# A nanobody interface on EutQ

The binder covers a surface of the ethanolamine utilization protein EutQ, from Pseudomonadota, where several strands meet a helix near the end of the chain. Two tryptophans and two leucines offer nonpolar packing, with two arginines and a lysine alongside.

Target sequence: MSARVIKAADVEMTHRGGPPGIARVGRAISPDLSPSMAAGFAEFDGCEVEWTVLYDEIVYVIEGEFRLGTKDGELTAQAGDVMWIPEGTSLVYRGTKARIFYTVHPGNWKDRLAE

Starting nanobody: QVQLQESGGGLVQPGGSLRLSCAASGDVSSIILMGWYRQSPGKQRELVATILSDGDTDHVYSVKGRFTISRENAKNAWYLQMNSLKPEDTGVYYCHAITRAFRKSWGQGTQVTVSS

Structure prediction before any mutation:
């Protein structure tokens, strides 16, 4: 395995939420490249996406406003902010013209679901 | 709590098709991920496909292009469409649910046998 660049323009964004609004996700680093870390980009604009993370997640906000609904209230992050989302967090992803970089650990979390 | 019941297994010839169903009852709205697993004779149970509550699906390499996981929200049912079946697909197939509270539930399994 050698270090490499994955160009943002080469990351295929696929639909993940909406209407109303839109959410998209694009994987940049997947389990076949790295079992320990996965990473990609996501976009959220006026869309609510419910999930519970089965991994630890770090988000860096590239642009716009990224929000995370939790049982204890809503967290808001602006461009340049970092958000930490520990495994087990039940959440709602929201955003206003938001583009984020995310990374998760472990990257091969789907292989561990039965445990 | 979630209870799962698989159906649709059976005996089929190589190249044939089967559609497995997983019916869920109980706190179904809490399910965030459903998976299909299989266990071949003498082997450990292995993941086949997943579907997340946001609609994202994934399939292991050995079944990609042949099997398709799907969901029918109105019936609280999940499916595994299995096409172009091979003898190595023989095994017991289980559905597995994970809820937002991290509770995990298995179905009882359904036997799939691919044989001449």
């Amino acid at each position: 395995m050698s270090a490499r660049v994955i160009k943002a323009a080469d990351v295929e964004m696929t639909h993940r939420g909406g209407p109303p609004g839109i959410a998209r996700v694009g994987r940049a680093i997947s389990p076949d490249l790295s079992p320990s870390m996965a990473a990609g980009f996501a976009e959220f604009d006026g869309c609510e996406v419910e999930w519970t993370v089965l991994y630890d997640e770090i988000v860096y906000v590239i642009e716009g406003e990224f929000r995370l609904g939790t049982k204890d209230g809503e967290l808001t992050a602006q461009a340049g902010d970092v958000m930490w989302i520990p495994e087990g967090t039940s959440l709602v992803y929201r955003g206003t013209k938001a583009r984020i970089f995310y990374t998760v650990h472990p990257g091969n979390w789907k292989d561990r679901l039965a445990e | 709590q979630v209870q799962l019941q698989e159906s649709g297994g059976g005996l089929v010839q190589p190249g044939g098709s089967l559609r497995l169903s997983c019916a869920a009852s109980g706190d179904v709205s809490s399910i965030i991920l459903m998976g299909w697993y299989r266990q071949s004779p003498g082997k450990q149970r292995e993941l086949v496909a997943t579907i997340l509550s946001d609609g994202d699906t994934d399939h292991v390499y050995s079944v990609k292009g042949r099997f398709t996981i799907s969901r029918e929200n109105a019936k609280n049912a999940w499916y595994l469409q299995m096409n172009s079946l091979k003898p190595e697909d023989t095994g017991v197939y289980y559905c597995h649910a994970i809820t937002r509270a991290f509770r995990k539930s298995w179905g009882q399994g359904t036997q799939v046998t691919v044989s001449s």

Structures and binding effects here are model predictions, and experiments might show something different. Residues are numbered sequentially along each chain, not by an antibody scheme. Each variant is built on and compared with the reference, the best design so far, and edits carry forward only when their variant replaces it.

## CDR1 and CDR2 along the tryptophans

The first variant combines Leu52 to Arg, Ser53 to Ala and Asp58 to Gly in CDR2. Leu52 packs on target Trp51 and Trp109, Ser53 grazes target Glu50 and Trp51, and Asp58 forms a salt bridge with target Lys110. Together the edits likely make a looser binder. No reliable pose emerges. Adding positive charge and removing an acid near a lysine may hurt, but the effects cannot be separated.

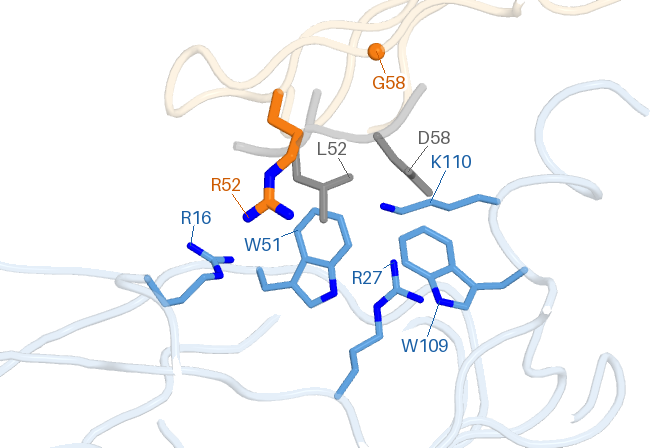
Leu52 to Arg and Asp58 to Gly near target Trp51, Trp109 and Lys110, with old side chains gray, new ones orange and target residues blue. In every panel, a dashed line is a polar contact in that particular model; the text follows the consensus of the predictions, so the two can differ.

Asp58 to Glu lengthens the acid that pairs with target Lys110. The model expects binding to fall. The pose is too uncertain to interpret, though keeping the charge appears insufficient.

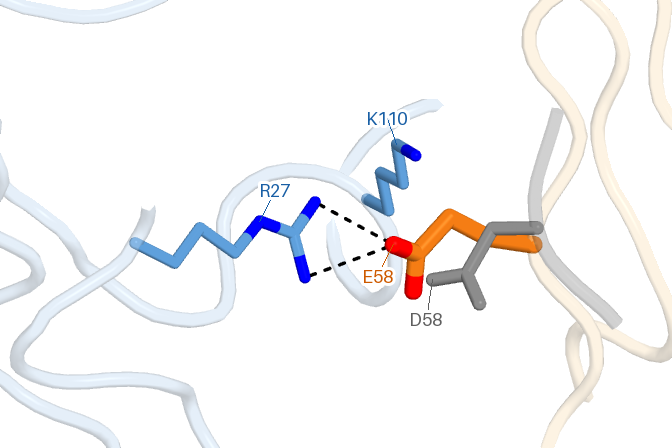
Asp58 to Glu near target Arg27 and Lys110.

Ile32 to Val trims a CDR1 side chain resting on target Trp51, Thr52 and Leu54. The binder's predicted hold loosens. Again there is no trustworthy pose, so lost packing is only a guess.

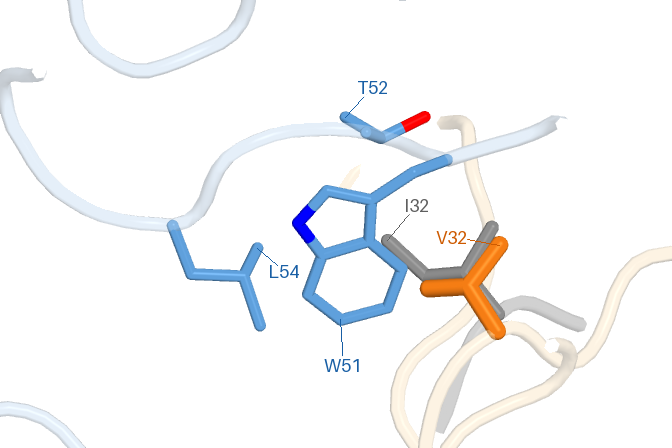
Ile32 to Val near target Trp51, Thr52 and Leu54.

Leu52 to Glu puts an acid where leucine meets target Trp51 and Trp109. Predicted affinity increases, and this variant becomes the reference. Glu52 keeps the Trp51 contact and pairs with target Lys110, while binder Asp54 gains a salt bridge to target Arg16. Matching the basic surface plausibly outweighs the lost Trp109 packing.

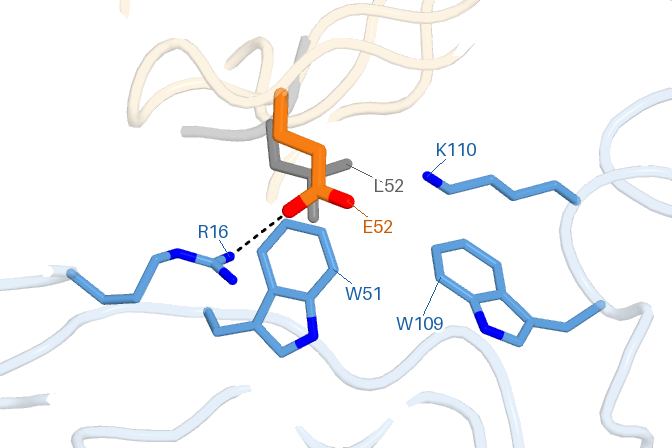
Leu52 to Glu near target Trp51, Trp109 and Lys110.

## The loops against the target's strands

Phe102 to Val shrinks a CDR3 residue lying against target Leu54, Glu87 and Gly88. This variant performs far better in the model and becomes the reference. Val102 retains only the Leu54 contact, and binder Asp54 now packs on target Arg16. The ring may have been crowding the interface, but the contacts hardly explain so large a gain.

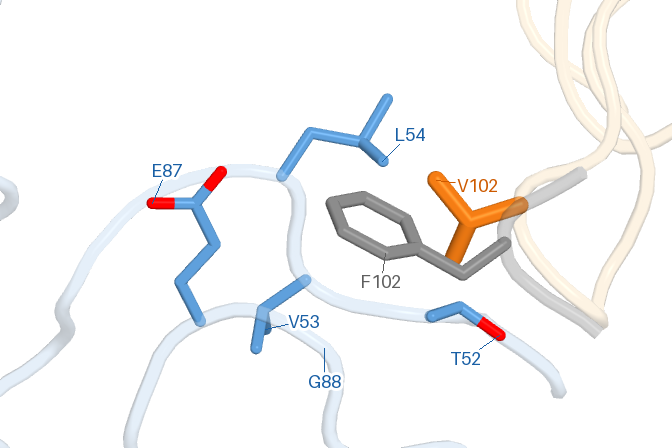
Phe102 to Val near target Leu54, Glu87 and Gly88.

Ile32 to His, Asp58 to Gln and Arg100 to His come together. Ile32 packs on target Trp51 and Thr52, and Asp58 now pairs with target Arg27 and Lys110. Arg100, in CDR3, forms a salt bridge with target Glu50 and hydrogen bonds with target Thr52, Ser90 and Leu91. The result is likely a looser binder. The pose shifts: His32 keeps only Trp51, Gln58 moves to target Pro31, and His100 hydrogen bonds with Glu50 and Thr52. The lost salt bridges may contribute.

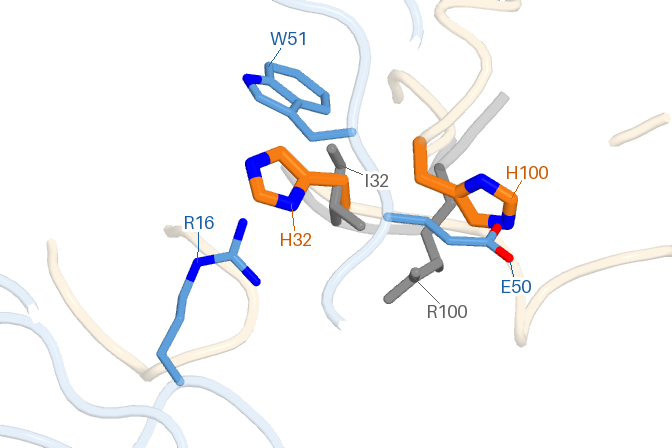
Arg100 to His and Ile32 to His near target Arg16, Glu50 and Trp51, with the old binder overlaid on the new pose.

Another variant carries Ile32 to Leu, Ser53 to Gln and Asp56 to Ser. Ile32 rests on target Trp51 and Thr52, Ser53 makes little contact, and Asp56 in CDR2 pairs with target Arg16 and Arg27. Binding is expected to fall. Leu32 preserves the packing and Gln53 stays marginal, but Ser56 only brushes target His15. Losing the acid is a plausible cause, although it is not isolated here.

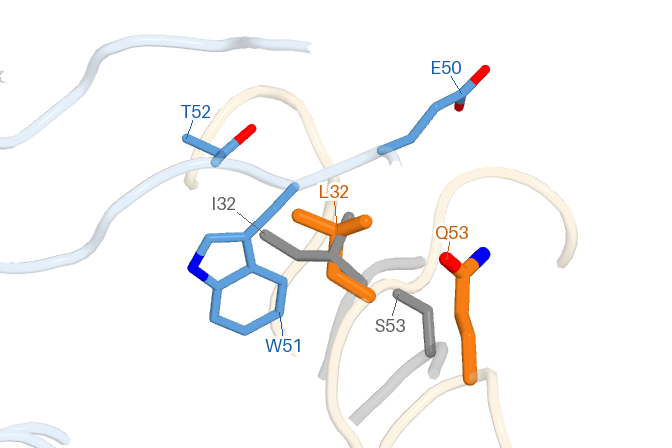
Ile32 to Leu and Ser53 to Gln near target Glu50, Trp51 and Thr52.

Arg100 to Ser removes the long side chain that pairs with target Glu50. The modelled hold is essentially unchanged, and the reference stays. Ser100 hydrogen bonds through its backbone to target Thr52 and Ser90, and binder Ile32 regains target Leu54. The salt bridge seems dispensable, perhaps because exposed ion pairs compete with water.

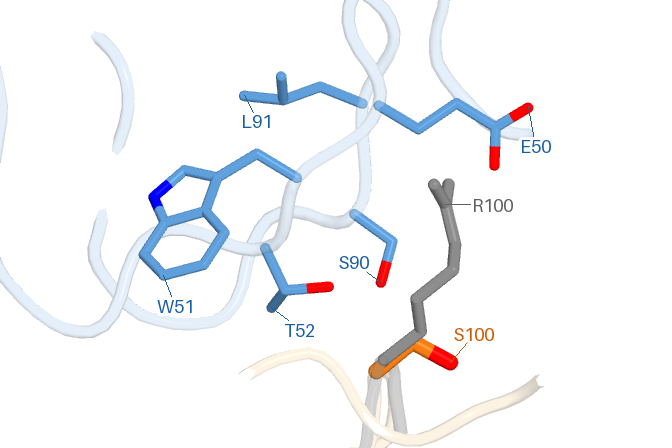
Arg100 to Ser near target Glu50, Thr52 and Ser90.

Ile32 to Val returns on the current reference, where isoleucine touches target Trp51 and Thr52. Predicted affinity decreases sharply. Val32 reaches only Trp51, and binder Lys104 loses its hydrogen bond to the backbone of target Leu113. New contacts elsewhere do not compensate, suggesting that isoleucine's extra carbon helps seat the binder.

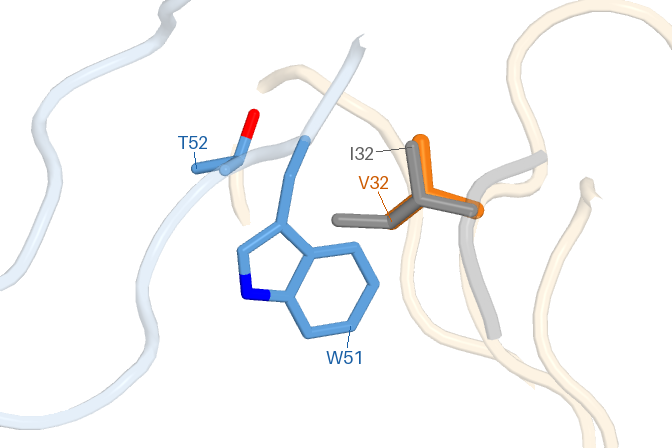
Ile32 to Val near target Trp51 and Thr52.

## The tryptophans and the basic patch

Leu33 to Ile, Glu52 to Leu and Asp54 to Asn form one variant. Leu33 in CDR1 packs on target Trp109 and Leu113, Glu52 touches target Trp51 and pairs with Lys110, and Asp54 pairs with target Arg16. The variant performs better in the model, and all three edits enter the reference.

Ile33 adds a contact with target Trp51, while Leu52 spans both tryptophans and Lys110. Asn54 still lies against Arg16, which gains a hydrogen bond from the backbone of binder Gly55. Fuller packing may outweigh the two lost salt bridges. Since glutamate earlier beat leucine at position 52, the preference there may depend on its neighbors, and no single edit earns the credit.

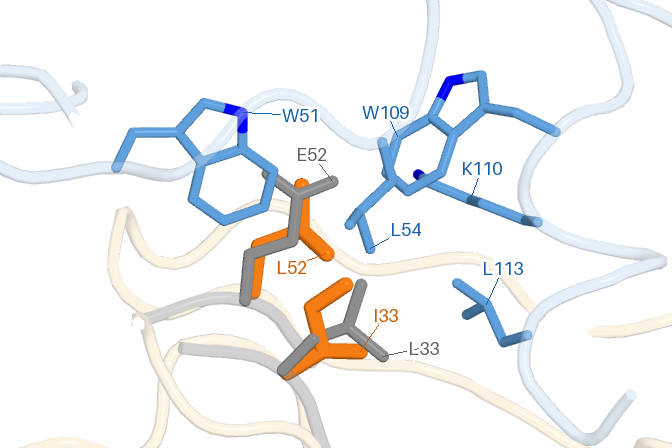
Leu33 to Ile and Glu52 to Leu near target Trp51, Trp109, Lys110 and Leu113.

Leu52 to Met unbranches the side chain spanning target Trp51, Trp109 and Lys110. It likely makes a looser binder. Met52 keeps only Trp51, and the hydrogen bond from binder Gly55 disappears. Flexible methionine apparently replaces neither leucine's fit nor glutamate's charge.

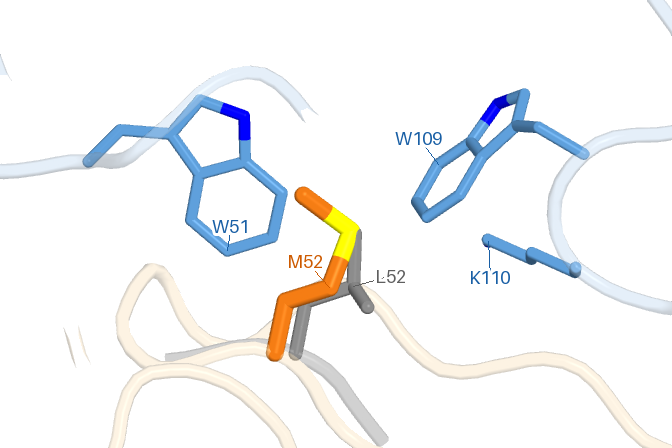
Leu52 to Met near target Trp51, Trp109 and Lys110.

Asp56 to Leu replaces an acid that now pairs with target Arg16, Arg27 and Lys110. The model expects binding to fall steeply. Leu56 finds no lasting contact, and binder Leu52 slips off target Trp109 and Lys110. A nonpolar group probably leaves this positive cluster poorly compensated.

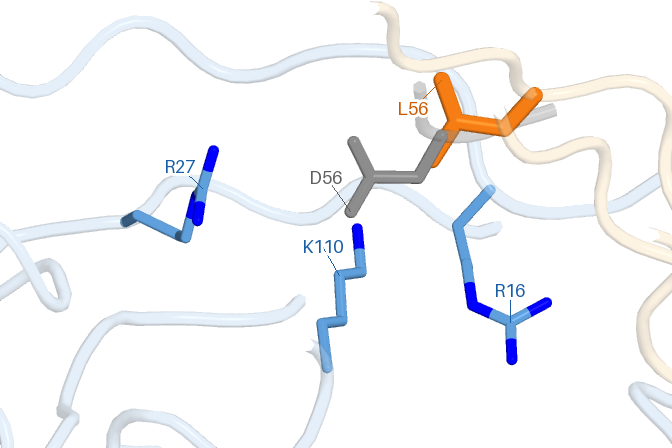
Asp56 to Leu near target Arg16, Arg27 and Lys110.

Asp56 to Gly removes the side chain serving those same three basic residues. The predicted hold loosens, though less than with leucine. Gly56 only skims target Arg16, and binder Leu52 loses target Trp109. Both results point to a need for the charge, with nonpolar bulk perhaps an added cost.

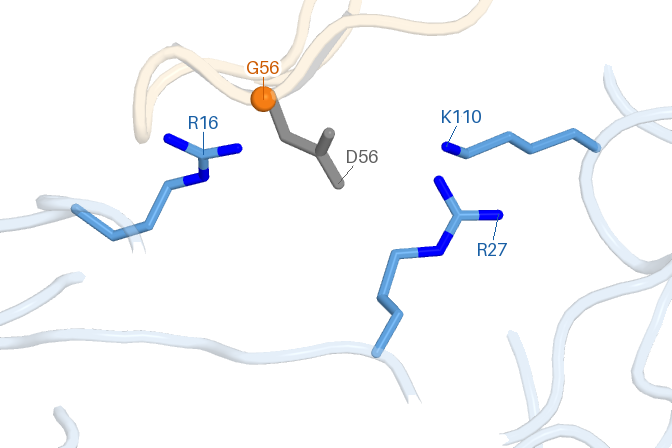
Asp56 to Gly near target Arg16, Arg27 and Lys110.

## Around the target's helix

Thr50 to Val exchanges a hydroxyl for a methyl at a CDR2 position in faint contact with target Lys110 and Leu113. Predicted affinity holds, and the reference keeps threonine. The similarly sized valine is just as peripheral, so the hydroxyl probably contributes little.

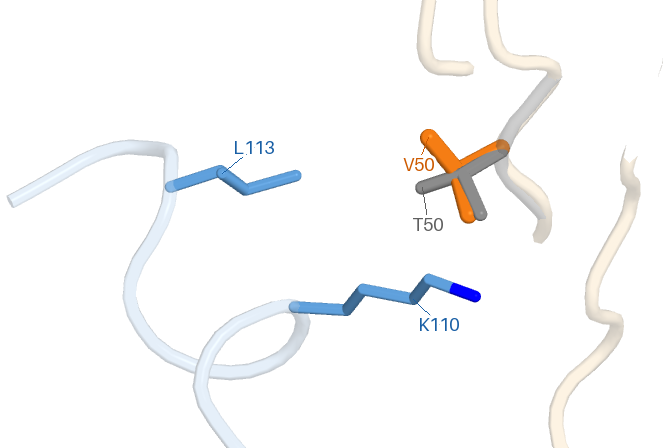
Thr50 to Val near target Lys110 and Leu113.

Thr50 to Leu is combined with Thr57 to Asn and Asp58 to Tyr. Thr50 grazes target Lys110 and Leu113, Thr57 grazes target Arg27, and Asp58 pairs with Arg27 and Lys110. The variant performs far worse in the model. Leu50 packs on Lys110 and Leu113, but Asn57 and Tyr58 make no stable contact, and binder Leu52 loses Trp109 and Lys110. Lost charge and added bulk could both be responsible.

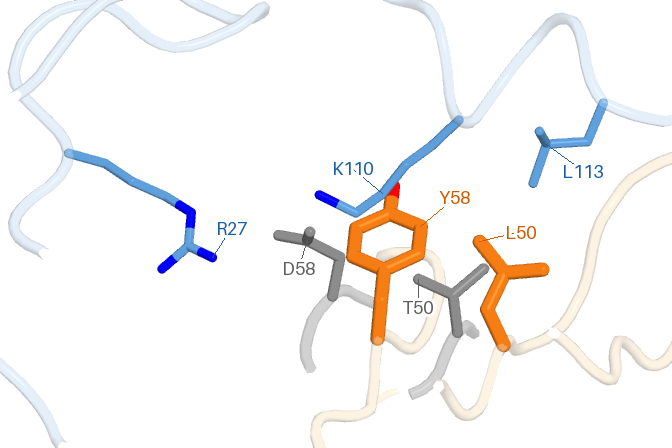
Asp58 to Tyr and Thr50 to Leu near target Arg27, Lys110 and Leu113.

Leu52 to Tyr sets a ring where leucine meets target Trp51, Trp109 and Lys110. This likely gives a looser binder. Tyr52 touches only Lys110, while binder Ile32 loses target Thr52 and binder Ile33 loses Trp109. The ring may be too large to let its neighbors settle.

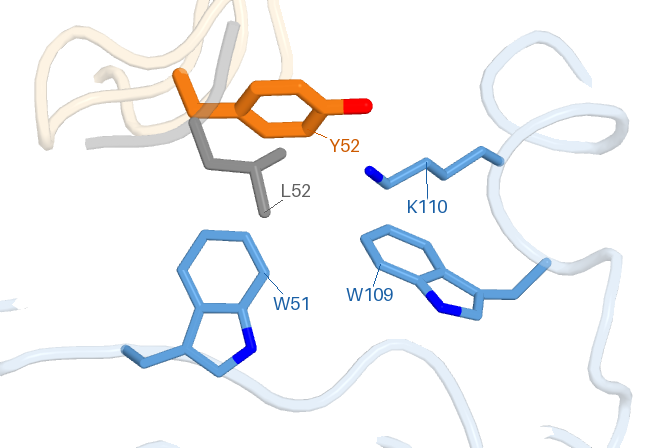
Leu52 to Tyr near target Trp51, Trp109 and Lys110.

Ile33 to Tyr enlarges the residue between target Trp51, Trp109 and Leu113. Binding is expected to fall substantially. Tyr33 gains target Leu54 and Lys110 but gives up Trp51, and binder Leu52 and Asn54 both lose packing. Its wider reach seems to come at the expense of CDR2's fit.

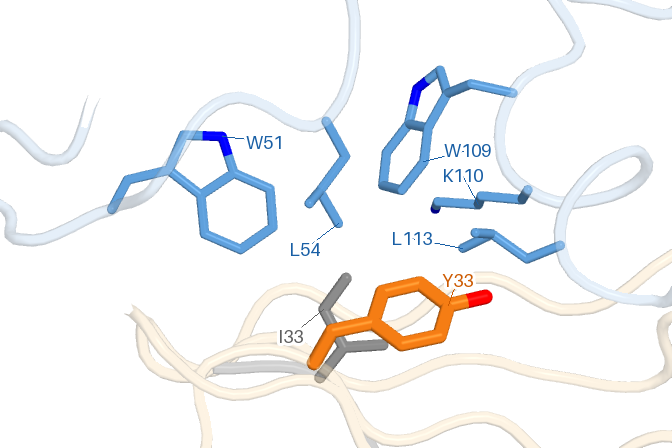
Ile33 to Tyr near target Trp51, Leu54, Trp109 and Leu113.

Leu52 to Tyr, Asp58 to Glu and Val102 to Leu each add size. Leu52 spans the target's tryptophans and Lys110, Asp58 pairs with target Arg27 and Lys110, and Val102 rests on target Leu54. The predicted hold loosens greatly. Tyr52 and Leu102 keep those partners, but Glu58 loses Arg27, and binder Asn54 and Gly55 let go of target Arg16. The first two edits each fared worse alone, so the part played by Leu102 is unclear.

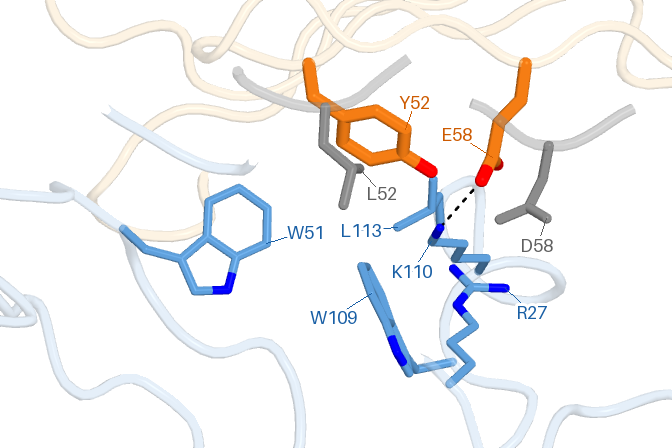
Leu52 to Tyr and Asp58 to Glu near target Arg27, Trp51, Trp109 and Lys110.

## The interface as a whole

The best design differs from the start by Leu33 to Ile, Asp54 to Asn and Phe102 to Val, with Leu52 restored. It has a confidently modelled interface and is predicted to bind far better than the starting nanobody.

Final sequence: QVQLQESGGGLVQPGGSLRLSCAASGDVSSIIIMGWYRQSPGKQRELVATILSNGDTDHVYSVKGRFTISRENAKNAWYLQMNSLKPEDTGVYYCHAITRAVRKSWGQGTQVTVSS

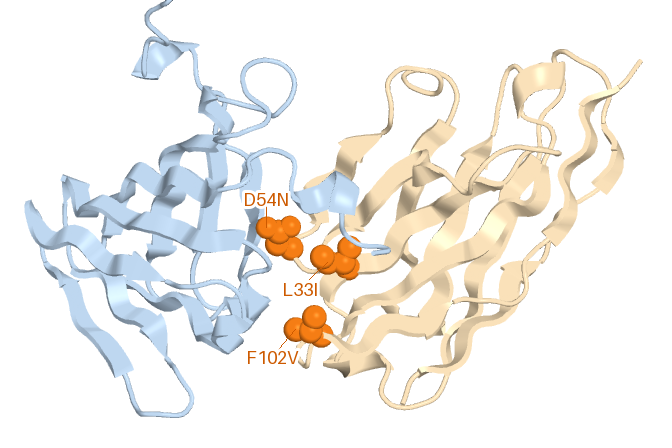
The final complex, with the target pale blue, the binder pale orange and side chains that differ from the start as orange spheres.

The predictions favor medium, branched nonpolar side chains at binder positions 32, 33 and 52, covering target Trp51, Thr52, Trp109 and Leu113. Isoleucine serves at 32 and 33 and leucine at 52, where glutamate also does well in an earlier background. Against target Leu54, valine at 102 is strongly preferred to phenylalanine.

Target Arg16, Arg27 and Lys110 call for short acids, with aspartate at binder positions 56 and 58. Binder Tyr37, Ile98, Lys104 and Trp106 meet the target's tail but are untested, while position 50 tolerates valine and position 100 serine. The model's results argue against shortening Ile32, placing tyrosine at 33 or 52, using methionine at 52, lengthening Asp58, or removing the negative charge that faces the basic patch from 56 and 58.